# Shaping a minibinder against a RelE/ParE family toxin

The starting design is a 76-residue minibinder that lays its second and third helices against a type II toxin-antitoxin system RelE/ParE family toxin from Gammaproteobacteria.

Target sequence: MTRSDEYMNSLKAKLWQLLRQPKTGKARPELSPDIYSASVTSHIIFYRIHQKELQVIRILHARQDVTRHL

Starting design: MSEEDLEKVRELVRKAREIREKARRGEFTEEDNEELSRAFTALIIILLKNAHDIPDEAMELLDEFEDIEDEVADLQ

Modelled complex:
Amino acid sequence: MTRSDEYMNSLKAKLWQLLRQPKTGKARPELSPDIYSASVTSHIIFYRIHQKELQVIRILHARQDVTRHL
Amino acid sequence: MSEEDLEKVRELVRKAREIREKARRGEFTEEDNEELSRAFTALIIILLKNAHDIPDEAMELLDEFEDIEDEVADLQ
Repeated sequence: MTRSDEYMNSLKAKLWQLLRQPKTGKARPELSPDIYSASVTSHIIFYRIHQKELQVIRILHARQDVTRHL
Repeated sequence: MSEEDLEKVRELVRKAREIREKARRGEFTEEDNEELSRAFTALIIILLKNAHDIPDEAMELLDEFEDIEDEVADLQ
């Protein structure tokens, strides 16, 4: 059981959750009307739902998210 | 995982190492941040594509990428 094993398991579980309930992520209309974000461990997933497909756009380290001044 | 995919994973981690060195020198820019996030995203996509057959080397490379990200964040 390594950090990367746990990370991949968490990521897969999060992606399944978002496919079933895509609106559980945070809407990001300042980027585009169809973009959402969701946290997984130390990263933020930016994704879009298009034709019932989840498209991963970017995975950003949470401490490096420059879309907001923290 | 194909040899092509594994070599791409290695390339992505090499890019992350280069960015870490820039950050250690105080030369980290917003362009570097975007490049790092794009490289991590590409790495994860390769691993998800190969989820049933990820060699130990690729998982170790993911560990290294995550360590690099933590260090770069700490340096900021």

Binder helix 2 sets Phe40, Ile44, Leu47 and Leu48 on a largely hydrophobic surface that includes target Tyr7, Met8, Leu11, Leu15 and Ile59. Helix 3 presents a row of acidic side chains to target Arg3, Ser4, His43, His61 and Arg63.

Every structure and outcome here is a computed view of the interface, with no lab measurement behind it. Residues belong to the binder unless marked as the target's.

## 1. p.Met59Lys + p.Glu66Leu

This pair improves predicted affinity over the starting design. On helix 3, Lys59 gives up methionine's packing against target Ser4 and Met8 but forms a salt bridge with target Asp5. Leu66 loses glutamate's salt bridge to target Arg3 while still resting against that residue and target Tyr7. Asp70 also loses its bridge to target Arg63.

The new charge pair may help, as may a nonpolar neighbour for the aromatic ring, but their effects cannot be separated. Both changes carry forward.

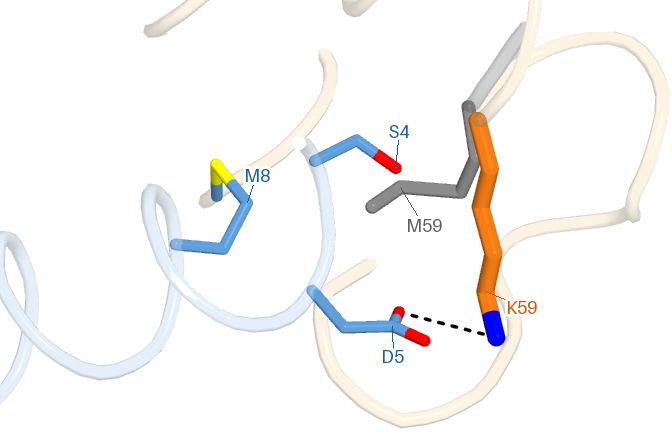
p.Met59Lys beside target Ser4, Asp5 and Met8, with the old side chain gray, the new one orange and target residues blue. Throughout, dashed lines are the polar contacts of just the one model drawn; the text counts only contacts that most of the models share.

## 2. p.Thr41Ile

Incorporating p.Thr41Ile is expected to reduce affinity sharply. Thr41, on helix 2, lies against target Arg58 and hydrogen-bonds to the backbone of target Ile59. Isoleucine has no hydroxyl to offer that strand, which is a plausible cause, although the variant cannot be placed reliably enough to read its contacts. Thr41 stays.

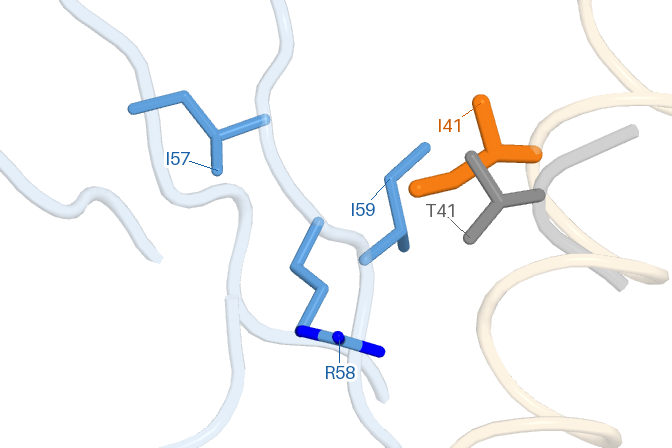
p.Thr41Ile beside target Ile57, Arg58 and Ile59.

## 3. p.Ile45Tyr

Per the model, p.Ile45Tyr probably leaves recognition of the target about the same. Ile45 on helix 2 has no consistent partner. Tyrosine reaches target Val56, but Leu48 loses touch with target Leu11, so gain and loss may cancel. The change is dropped.

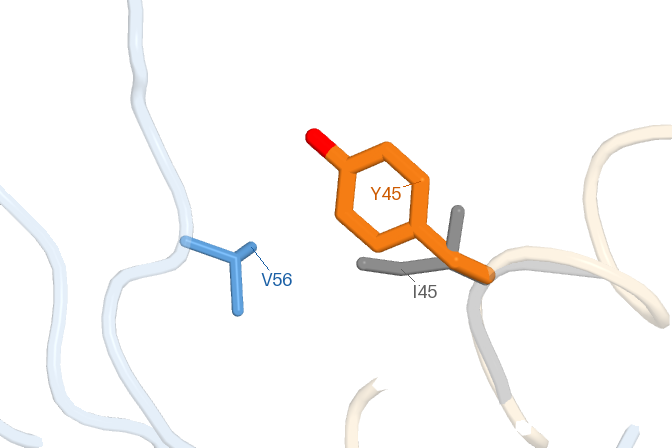
p.Ile45Tyr beside target Val56.

## 4. p.Leu62Met

Against the running best, p.Leu62Met is roughly a tie in predicted binding. Leucine on helix 3 contacts target Ser4 and Met8, whereas methionine contacts target Ser4 and Tyr7. This looks like an even trade between similarly sized nonpolar groups, and Leu62 remains.

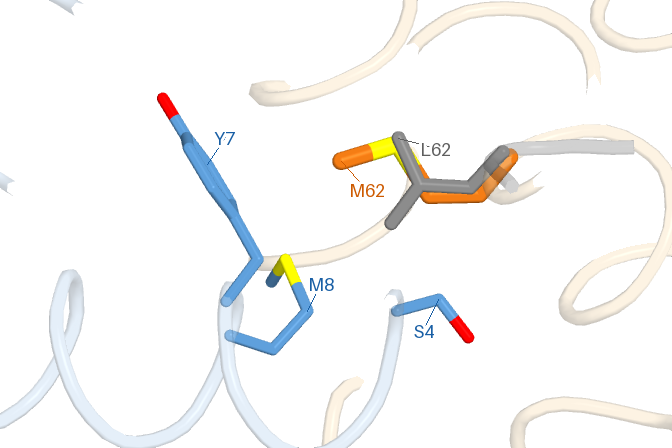
p.Leu62Met with target Ser4, Tyr7 and Met8.

## 5. p.Ile54Tyr

The verdict on p.Ile54Tyr is improved predicted affinity. Isoleucine at this loop position makes no lasting contact, while tyrosine reaches target Met8. The longer side chain probably extends the hydrophobic cover over the target helix, even though Leu48 slips off target Leu11. Tyr54 joins the running best.

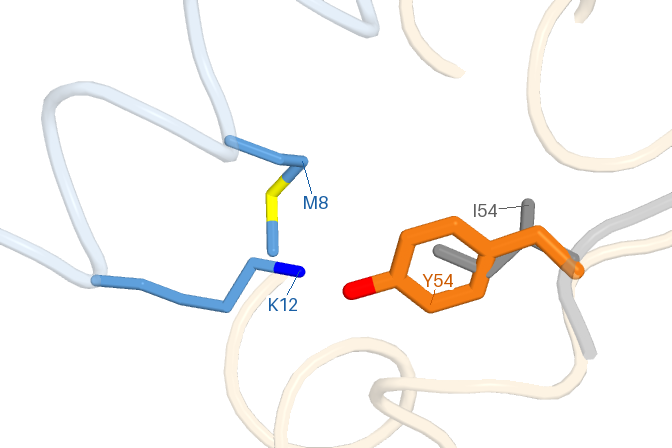
p.Ile54Tyr with target Met8 and Lys12.

## 6. p.Phe40Tyr + p.Ile45Val

Making these two changes is predicted to cut affinity heavily. Tyr40 keeps phenylalanine's contacts with target Tyr7, His43 and Ile59 and adds a hydrogen bond to the first, but Ile44 loses its packing against target Tyr7. Val45, like isoleucine, has no regular partner.

A hydroxyl may be awkward to bury here even with a hydrogen bond. Valine also suits helices less well, so the blame is unresolved. Neither change is kept.

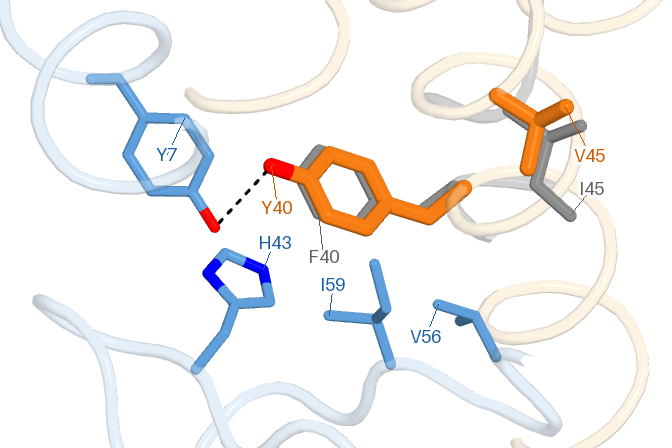
p.Phe40Tyr + p.Ile45Val with target Tyr7, His43, Val56 and Ile59.

## 7. p.Leu62Trp + p.Asp63Ile

According to the model, this pair probably impairs recognition severely. In the running best, Leu62 sits against target Ser4 and Met8, and Asp63 hydrogen-bonds to both the backbone and side chain of that serine. No trustworthy bound arrangement emerges for the variant. Tryptophan may crowd the target helix, and isoleucine cannot reproduce the carboxylate's bonds. Both are discarded.

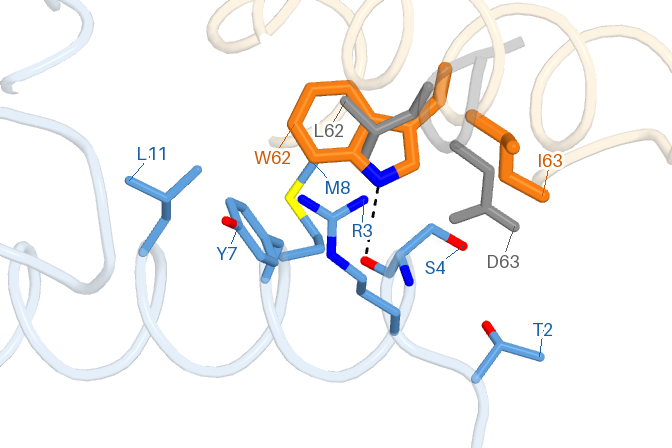
p.Leu62Trp + p.Asp63Ile with target Arg3, Ser4, Tyr7 and Met8 among the neighbours shown.

## 8. p.Lys59Tyr + p.Ala73Leu

This variant and the running best come out about level in modelled binding. Tyr59 replaces the salt bridge to target Asp5 with packing against target Ser4 and Asp5. Further along helix 3, Leu73 leans on target His61 and Arg63, which alanine only grazes.

Elsewhere, Leu48 regains target Leu11 and Tyr54 hydrogen-bonds to target Lys12, but Glu69 loses packing with target His43 and Asp70 its bond to target His61. The exchanges seem to balance, and neither change is adopted.

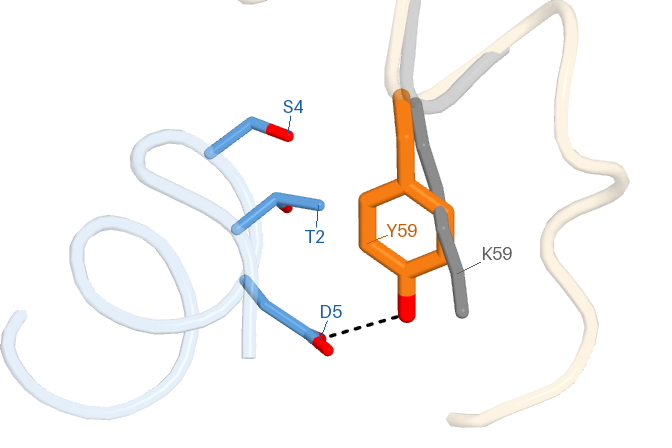
p.Lys59Tyr beside target Thr2, Ser4 and Asp5.

## 9. p.Asp74Asn

As for p.Asp74Asn, it leaves predicted affinity essentially as is. Near the end of helix 3, Asp74 forms a salt bridge with target Arg63, which neutral asparagine hardly reaches. That bridge apparently contributes little, perhaps because water competes for both charges. Asp74 stays.

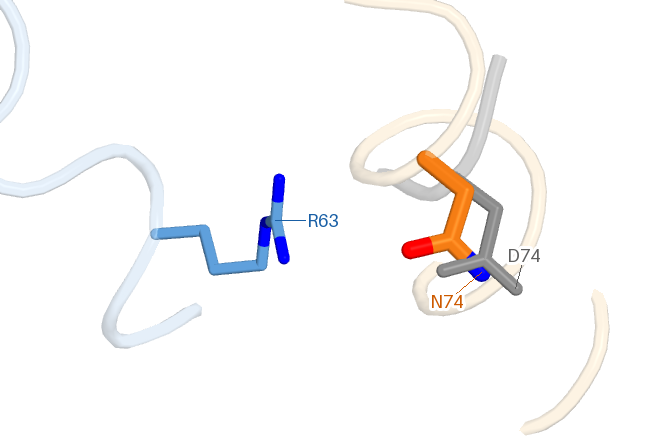
p.Asp74Asn beside target Arg63.

## 10. p.Asp63Glu + p.Asp74Glu

Lengthening both acids is not expected to alter affinity appreciably. Glu63 loses the hydrogen bond to the side chain of target Ser4, keeps the one to its backbone and adds packing against target Arg3. Glu74 lets go of the salt bridge to target Arg63. The backbone bond may be the part worth preserving. The running best keeps its aspartates.

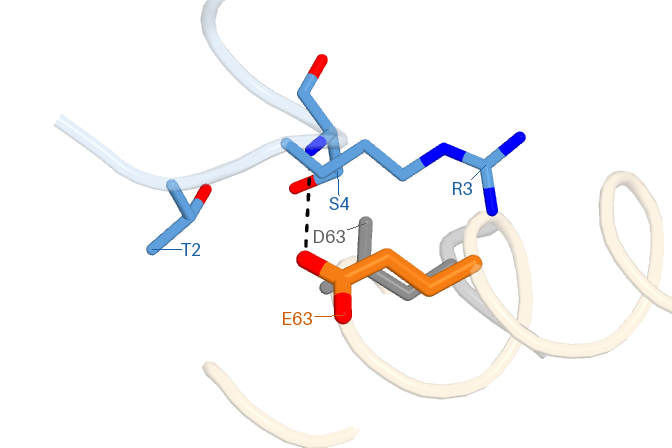
p.Asp63Glu with target Thr2, Arg3 and Ser4.

## 11. p.Ile44Phe + p.Leu48Tyr

Per the model, these helix 2 changes probably impair recognition. Phe44 retains target Leu11 and Ile59 but trades target Tyr7 for Met8 and Leu15. Tyr48 holds target Lys12 and Leu15 and loses target Met8. Phe40 also comes off target Tyr7, and a salt bridge to target Arg3 passes from Asp70 to Asp63.

Two added rings may be too bulky to leave the neighbouring packing undisturbed. The pair is set aside.

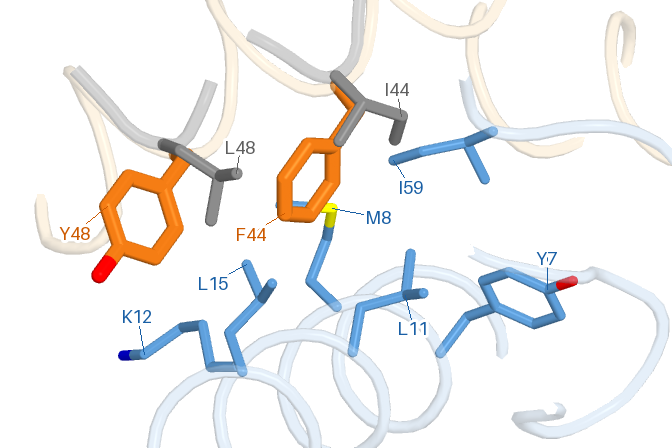
p.Ile44Phe + p.Leu48Tyr with target Tyr7, Met8, Leu11, Lys12, Leu15 and Ile59.

## 12. p.Ser37Asp + p.Phe40Gln

In predicted binding, the running best has a large advantage over this pair. Ser37 on helix 2 hydrogen-bonds to target Arg58, but aspartate, despite its complementary charge, lies against target Leu60 instead. Gln40 hydrogen-bonds to target His43 and the backbone of target Ile59, yet loses the ring's packing with target Tyr7 and Ile59. Ile44 also loses target Leu11.

The new polar bonds probably fail to repay the lost hydrophobic contact, though either change could be responsible. Neither carries forward.

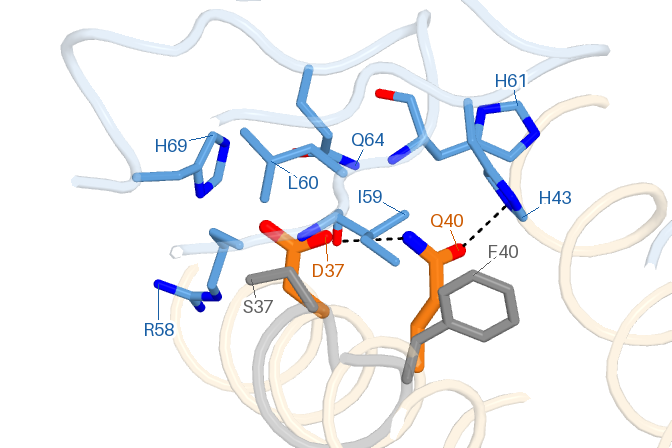
p.Ser37Asp + p.Phe40Gln with target residues including His43, Arg58, Ile59 and Leu60.

## 13. p.Ser37Leu + p.Asp63Trp

This combination greatly weakens predicted affinity. Leu37 touches target Leu60 and His69 but forfeits serine's hydrogen bond to target Arg58. Trp63 rests on target Arg3 and bonds to target Ser4 only through its own backbone. Ile44 loses target Tyr7, and Leu66 loses target Arg3.

Both changes put bulk where a small polar group makes hydrogen bonds, so either may explain the decline. Both are dropped.

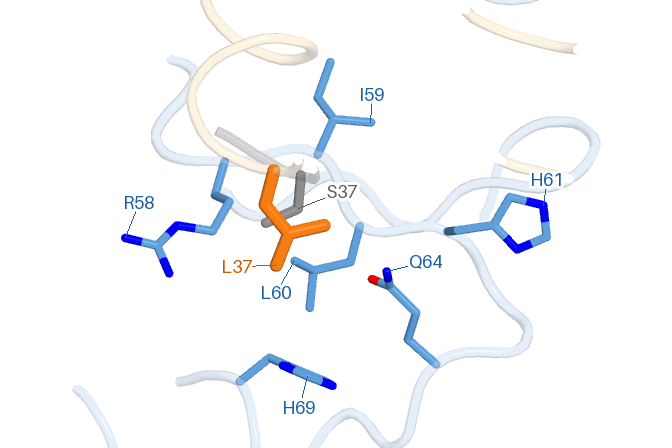
p.Ser37Leu with target residues including Arg58, Leu60 and His69.

## 14. p.Leu48Phe

Introducing p.Leu48Phe is expected to reduce affinity. Phenylalanine keeps leucine's contacts with target Met8, Lys12 and Leu15 and even adds target Leu11, so the contacts do not explain the result. Together with variant 11, it suggests that a rigid ring fits this spot less well. Leu48 stays.

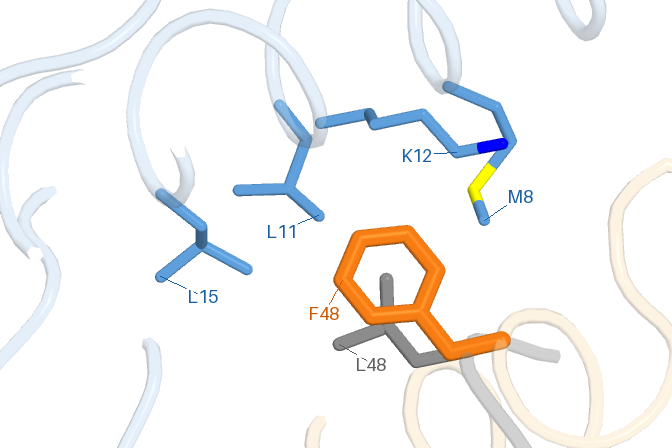
p.Leu48Phe with target Met8, Leu11, Lys12 and Leu15.

## 15. p.Arg38Lys

By the model's account, p.Arg38Lys probably leaves recognition intact. Either side chain on helix 2 lies against target Arg58 and puts a positive charge close to it, so any repulsion presumably persists. Arg38 is retained.

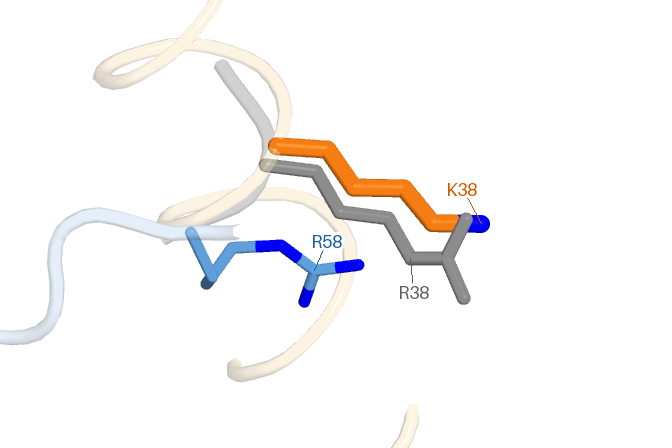
p.Arg38Lys beside target Arg58.

## 16. p.Asn33Asp + p.Ala51Gly

Against the running best, the predicted binding advantage goes to the variant. Asp33 on helix 2 preserves asparagine's hydrogen bonds to target Gln64 and His69, adding a salt bridge to target Arg63 and a bond from its own backbone to target Gln64. In the loop, Ala51 only brushes target Lys12, whereas the Gly51 backbone hydrogen-bonds to it, perhaps helped by glycine's flexibility.

Leu48 regains target Leu11, while Asp70 loses its bond to target His61 and Asp74 its bridge to target Arg63. Neither change can be credited alone, and both are kept.

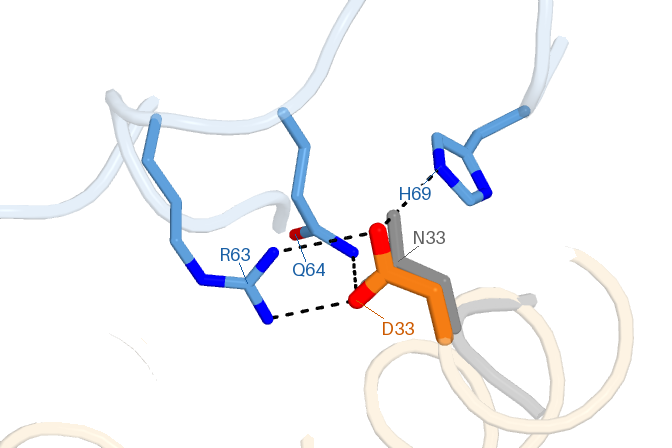
p.Asn33Asp with target Arg63, Gln64 and His69.

## The overall best design

The best design carries p.Asn33Asp + p.Ala51Gly + p.Ile54Tyr + p.Met59Lys + p.Glu66Leu. It is predicted to bind far better than the start, with a confidently modelled interface. Tyr54 shows no steady target contact in this complex, so its earlier packing may not be the whole reason it helps.

Final sequence: MSEEDLEKVRELVRKAREIREKARRGEFTEEDDEELSRAFTALIIILLKNGHDYPDEAKELLDEFLDIEDEVADLQ

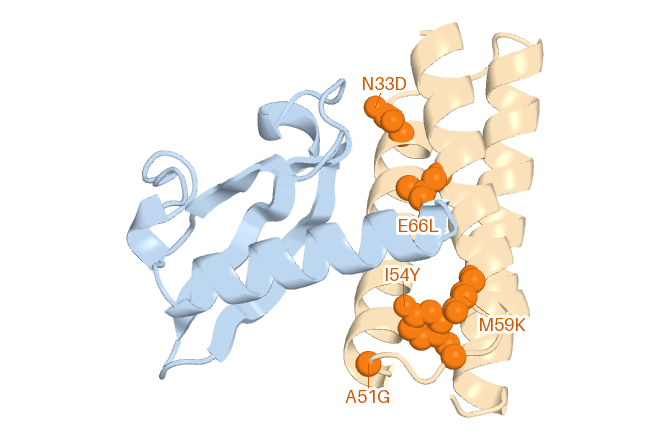
The whole final complex, with the target pale blue, the binder pale orange and side chains that differ from the start as orange spheres.

## What this target wants from a binder

The predictions favor a hydrophobic centre of Phe40, Ile44 and Leu48 over target Tyr7, Met8, Leu11, Leu15 and Ile59, with leucine or methionine at 62 and tyrosine at loop position 54. Around it they favor compact hydrogen-bonding groups: Thr41 against the backbone of target Ile59 and, on evidence from paired changes, Ser37 by target Arg58 and an acid at 63 by target Ser4. Lys59 with Leu66, and Asp33 with Gly51, are favored as pairs. The salt bridge from position 74 appears dispensable.

The predictions argue against isoleucine at 41 and a ring at 48. Less certainly, since these changes never appear alone, they also disfavor polar groups at 40, extra bulk at 44, tryptophan at 62, aspartate or leucine at 37, and hydrophobic residues at 63. Added contacts often bring no predicted gain, particularly when they displace existing packing or hydrogen bonds.